Q: The target is an LPD29 domain-containing protein from an unclassified Arthrobacter, possibly just one domain of it: MRYISAKDTAALIRKDLKADFPGIKFSVRTNTYSGGASIDVEWTDGPALSTVEAITNPYQGKAPVDQTDHAATVTGDFDGEAVHYLADHVFARRQISEDTKEALVAELAAALNVSAVETGKSYPTPELVYTACPNYRYDQGTAYEFINAISEARAA

The starting design is a 63-residue minibinder: DYIMKRIMYLLQKAFELNDQELISRVADARKRYLEGGDVEEIIEELEDIKEEVKRKTAEAESQ

How does it sit on the target?

A: Structures and outcomes here are all computed rather than measured, with each mutation's effect inferred from how a prediction rates the interface. The binder lays its first helix against a largely nonpolar, helical surface. Its M8 and L11 meet target L112, with M8 also reaching A132, and its Q12 rests on target F146. Binder F15 lies among target E107, L108, A111 and I150 and makes a backbone hydrogen bond with R154. Binder E16 touches target I150 and A153, and N18, in the following loop, touches R154. From the second helix, R30 leans on target L112 and hydrogen-bonds to its backbone.

Q: What does R30->L do?

A: The design is predicted to bind far more weakly, and it has no dependable placement on the target. Leucine could in principle make nonpolar contact with target L112, but it is shorter than arginine and its side chain cannot donate a hydrogen bond. Losing that link to the target backbone is a likely cause.

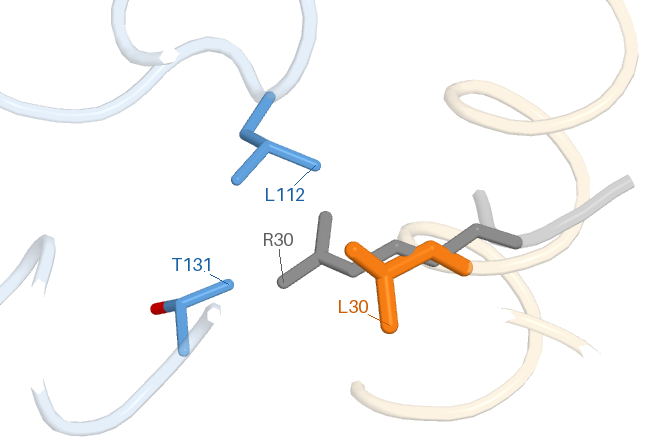
R30->L beside target L112 and T131, with the old side chain in gray, the new one in orange and target residues in blue. Here and below, any dashes link polar atoms that lie close in one sampled model; the description keeps to bonds found in a majority of the models.

Q: And R30->V?

A: It scores far below the starting design, again without a reliable binding mode. Valine is shorter still and just as unable to hydrogen-bond with target L112. Its branching close to the backbone also suits a helix poorly. R30 stays.

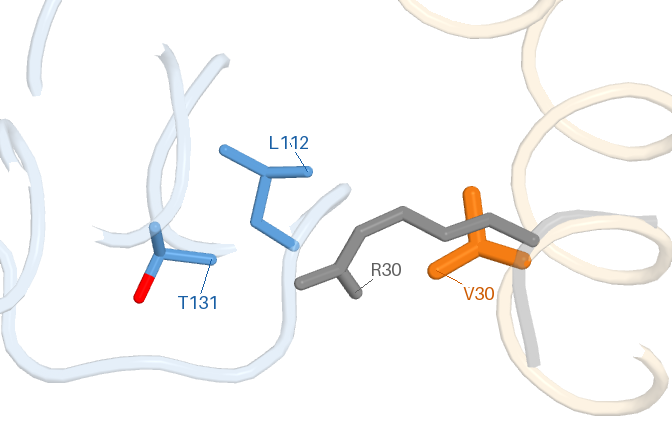
R30->V overlaid on the earlier pose, with target L112 and T131.

Q: How does Q12->L fare?

A: Predicted binding is essentially unchanged. The binder shifts, and where glutamine rested on target F146, leucine meets Y138 and I150. A nonpolar side chain is evidently tolerated in this part of the first helix, but it seems only to trade one arrangement for another. The starting design remains the working design.

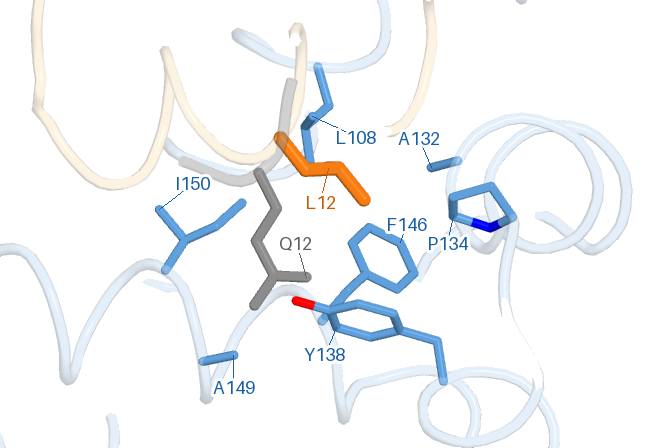
Q12->L with nearby target residues including Y138, F146 and I150.

Q: What about F15->H?

A: This is predicted to diminish binding sharply, leaving the binder's position uncertain. Phenylalanine lay against target L108, A111 and I150, along with E107. Histidine keeps a ring, but a smaller, polar one whose nitrogens need hydrogen-bonding partners. These mostly greasy surroundings probably offer too few.

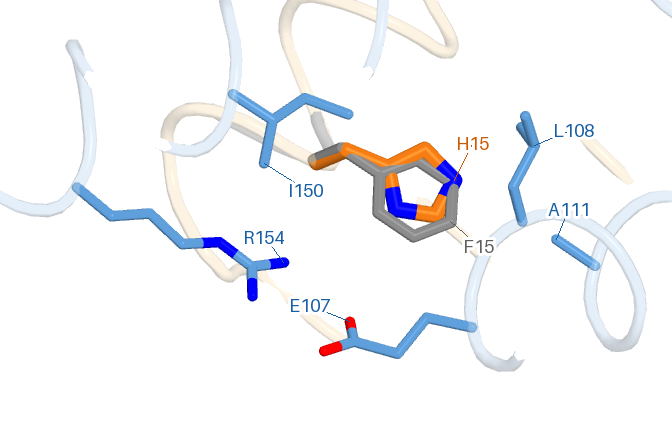
F15->H overlaid on the earlier pose, among target E107, L108, A111, I150 and R154.

Q: What happens with F15->M?

A: The design is predicted to bind more tightly. Methionine keeps the contacts with target E107, L108 and I150 and the backbone hydrogen bond with R154. It no longer touches target A111, which binder L11 and A27 now reach instead. A flexible nonpolar chain may fill this spot while letting both helices settle closer. F15->M enters the working design.

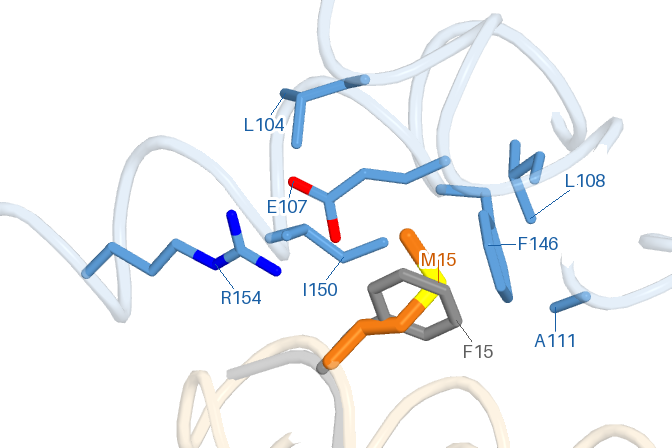
F15->M with target residues including E107, L108, A111, I150 and R154.

Q: On that background, what does R30->E give?

A: A design that scores far below the working one and has no trustworthy docked structure. Arginine donates a hydrogen bond to the backbone of target L112, presumably to its carbonyl oxygen. Negatively charged glutamate cannot do that, so being polar does not appear to be enough here.

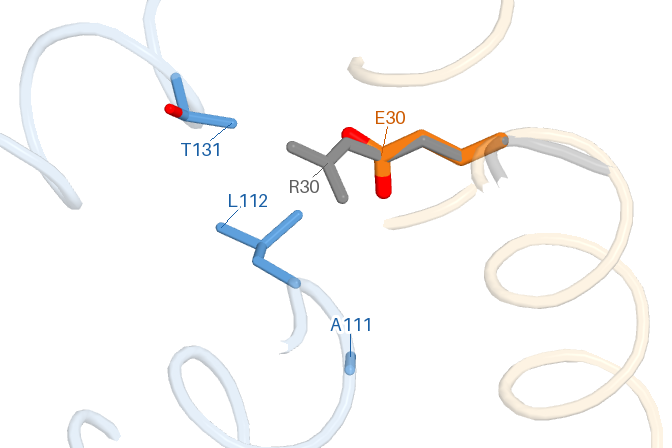
R30->E overlaid on the earlier pose, near target A111, L112 and T131.

Q: How about M8->F/Q12->F/E16->Q/A27->V?

A: Together they are predicted to diminish binding. Binder F8 keeps target L112 but exchanges A132 for L128 and T131. F12 spreads from target F146 onto C133, A149 and I150. Q16 still touches target I150 and A153, and V27 still touches A111. The rings reach more of the target, so the contacts do not explain the decline, and no single mutation can be blamed. None is kept.

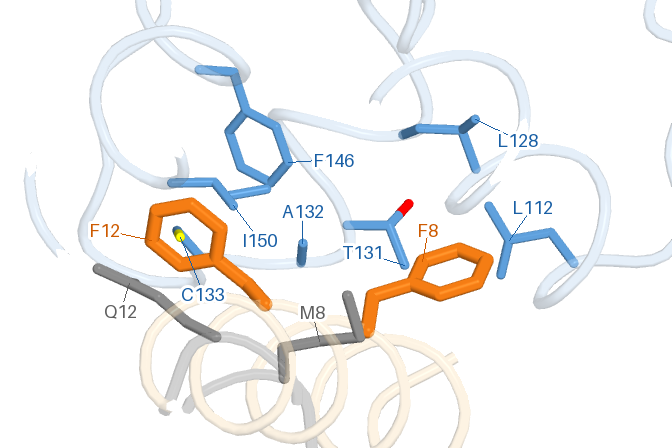
M8->F and Q12->F with target residues including L112, L128, T131, C133 and F146.

Q: And M15->V?

A: Predicted binding is much weaker, with no clear placement for the binder. Methionine stretched to target E107, L108 and I150. Valine is nonpolar too, but probably too short and too branched to cover that space. Taken with histidine, this suggests that position 15 needs both reach and nonpolar character.

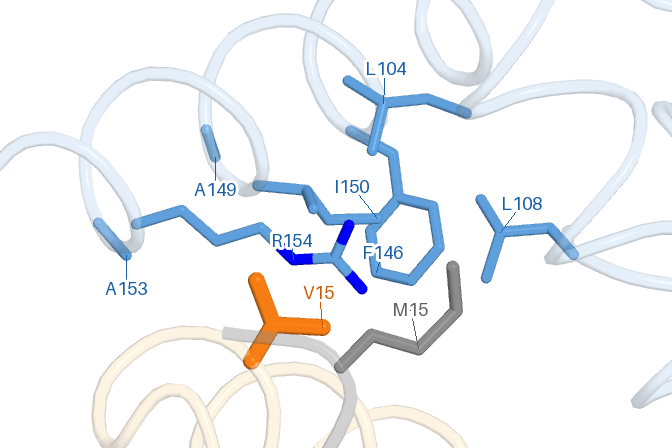
M15->V with target residues including L104, L108, I150 and R154.

Q: What comes of E16->G?

A: It is predicted to boost binding. Glutamate, near the end of the first helix, lay against target I150 and A153, whereas glycine only grazes those residues and R154. Elsewhere, binder Q12 gains a hydrogen bond to the backbone of target F146, M8 reaches C133 and L11 reaches L108, though A27 loses its hold on A111. Removing a charged side chain from a nonpolar patch may let the helix seat better, outweighing glycine's usual cost to helix stability. The working design now carries F15->M/E16->G.

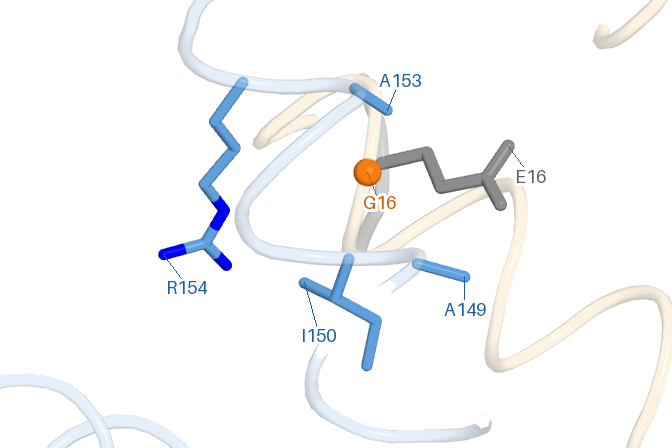
E16->G next to target A149, I150, A153 and R154.

Q: What is the effect of L11->D?

A: The design scores far below the working design, and the prediction cannot settle on where it sits. Leucine, in the middle of the first helix, fitted against target L108, A111 and L112. Aspartate offers little nonpolar surface and would bury a charge among side chains that cannot compensate for it, which likely accounts for the loss.

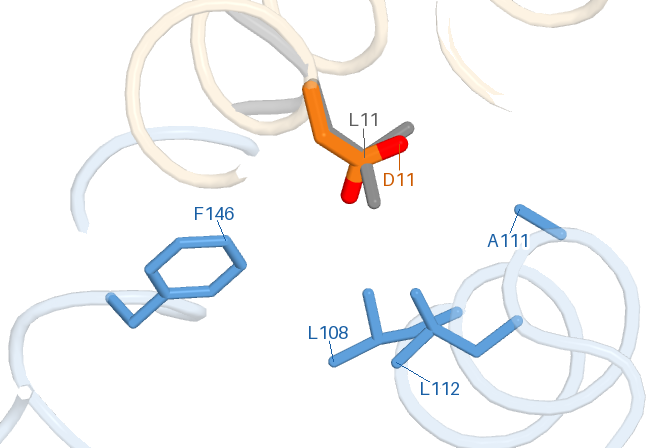
L11->D overlaid on the earlier pose, with target L108, A111, L112 and F146.

Q: What about M4->F/Y9->F/Q12->F/G16->A?

A: This set is predicted to diminish binding greatly. The binder shifts. Its position 4 leaves target C133 and only brushes T131, position 9 still has no lasting contact, and A16 skims the same residues as glycine. F12 keeps target F146, A149 and I150 as neighbours but cannot make glutamine's hydrogen bond.

Binder M8 also loses target C133 and F146, and L11 loses L108. A new hydrogen bond from binder Q20 to target E107 and renewed contact between A27 and target A111 do not make up the difference. The first helix may be seated less well, but the responsible mutation is not isolated.

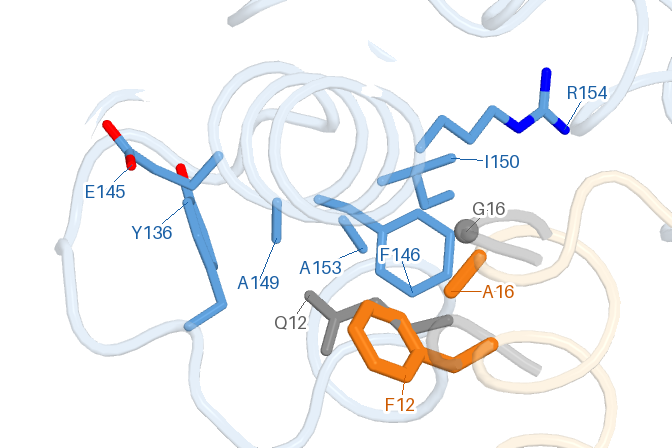
Q12->F and G16->A with target residues including F146, A149, I150 and A153.

Q: How does M4->D/L11->A/M15->I/I23->L do?

A: It is predicted to bind much more weakly, and no convincing complex emerges. Alanine shortens the side chain that met target L108, A111 and L112, while isoleucine brings valine-like branching to position 15. Aspartate replaces the methionine on target C133, and binder I23, in the second helix, had only glanced off target A111. The mutations at 11 and 15 are plausible suspects, given the earlier designs, but the effects cannot be separated.

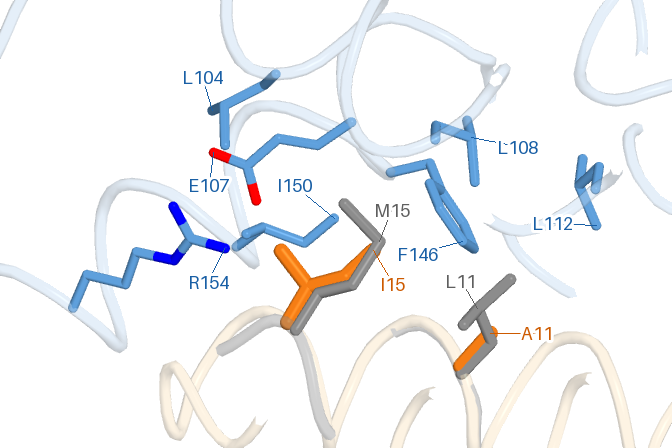
M15->I and L11->A overlaid on the earlier pose, with target residues including L108, L112 and I150.

Q: And K5->S/M8->E/Q12->E/N18->G?

A: That scores far below the working design, with the binding mode unresolved. Binder M8 had covered target L112, C133 and F146, and Q12 had hydrogen-bonded to the F146 backbone. Two glutamates would put negative charge on this largely nonpolar surface, which is probably costly. Glycine also removes the N18 side chain beside target R154, while K5 had only a faint contact with target N135. Any of the mutations could contribute.

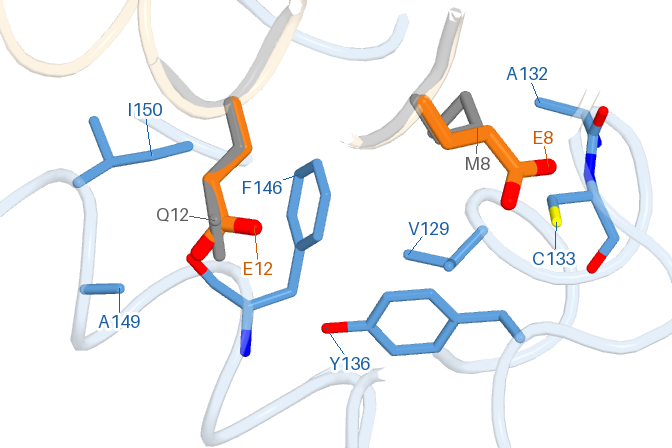
M8->E and Q12->E overlaid on the earlier pose, with target residues including A132, C133, F146 and I150.

Q: What does M4->Q do alone?

A: It scores about level with the working design. Methionine, near the start of the first helix, touched target C133, and glutamine finds no consistent partner. Binder M8 loses target C133 as well, and L11 loses L108, so these contacts appear dispensable. The working design stays as it is.

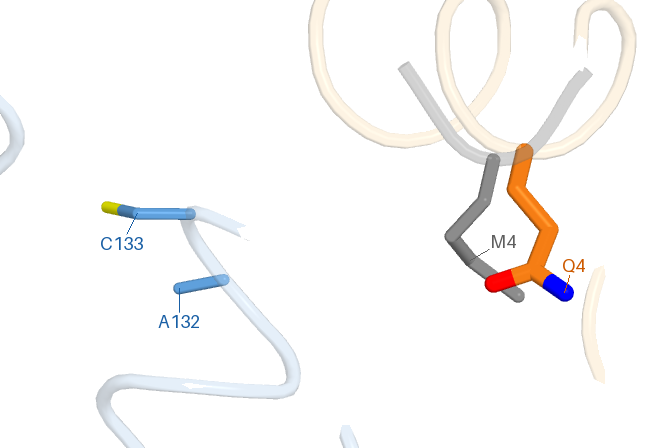
M4->Q near target A132 and C133.

Q: What happens with K5->R/G16->P/N18->E/R30->K?

A: Predicted binding falls steeply, and the binder has no well-defined position. Proline lacks the backbone NH a helix relies on and may distort the turn beside target I150 and A153. Lysine keeps the charge of R30 but is shorter and may miss the backbone of target L112. The other mutations alter the light touch on target N135 and the loop contact with R154. With all of them combined, lysine's own effect remains unknown.

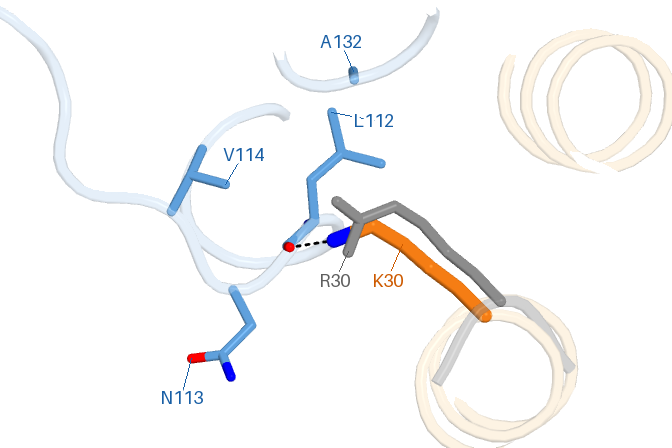
R30->K with target L112, N113, V114 and A132.

Q: And R30->W?

A: The design is predicted to bind far more weakly, with no credible docking. Tryptophan is large and has an NH donor, but its rigid ring probably cannot follow arginine's path along target L112 to the backbone. As with leucine, valine and glutamate, the likely shortfall is a donor that can reach the right spot.

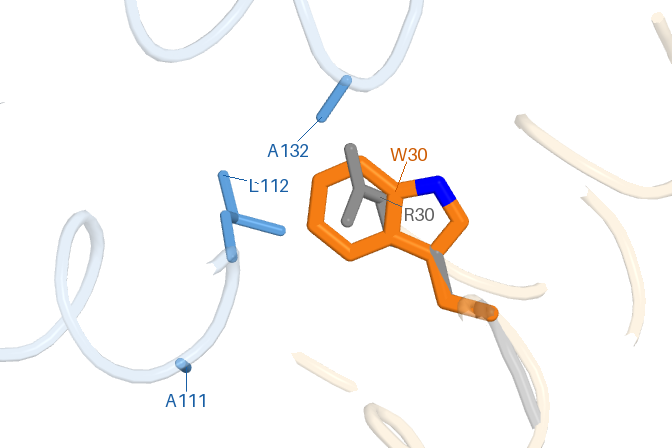
R30->W overlaid on the earlier pose, with target A111, L112 and A132.

Q: How does M4->Q/K5->T/Y9->E/A27->S fare?

A: It scores above the working design, and all four mutations are kept. Binder A27 only grazed target A111, whereas serine hydrogen-bonds to its backbone, adding a tie from the second helix. Q4 and T5 give up the contacts with target C133 and N135, and E9, like the tyrosine before it, has no stable partner. As with M4->Q alone, binder M8 loses target C133 and L11 loses L108.

Since M4->Q by itself made little difference, the new hydrogen bond is a reasonable explanation, but K5->T and Y9->E could share in the gain.

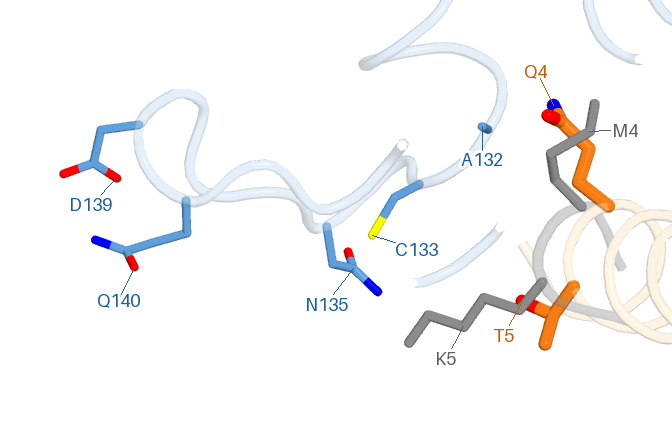
K5->T and M4->Q with target residues including A132, C133 and N135.

Q: Which design comes out best overall?

A: That one, which carries M4->Q/K5->T/Y9->E/F15->M/E16->G/A27->S. It is predicted to bind far more tightly than the starting design, and its interface is modelled with confidence.

Its sequence is: DYIQTRIMELLQKAMGLNDQELISRVSDARKRYLEGGDVEEIIEELEDIKEEVKRKTAEAESQ

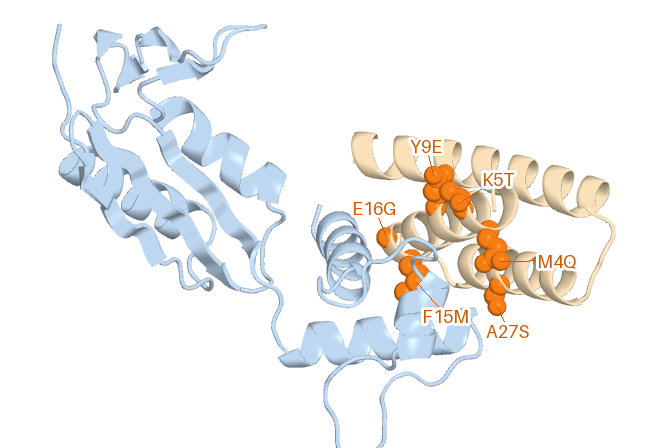
The final complex, with the target in pale blue, the binder in pale orange and side chains that differ from the start as orange spheres.

Q: So what does this target want from a binder?

A: The predictions favor a nonpolar strip along the first helix. Binder M8 covers target L112, A132 and F146, L11 meets A111 and L112, and M15 lies among E107, L108 and I150. Position 15 needs a long nonpolar side chain, with methionine preferred over phenylalanine. Glycine is favored over glutamate at 16.

Around that strip, they favor hydrogen bonds to the target's backbone: binder R30 to L112, Q12 to F146 and S27 to A111. Arginine at 30 has the strongest support, since leucine can replace Q12 at little predicted cost and S27 appears only in combination. Binder M15 and N18 also engage target R154, while positions 4, 5 and 9 can be polar.

The predictions argue against replacing R30, putting a charge at 11, or using a short or polar side chain at 15. Glutamates or added aromatic rings at 8 and 12, and proline at 16, also look unfavorable, though that evidence comes only from combined mutations.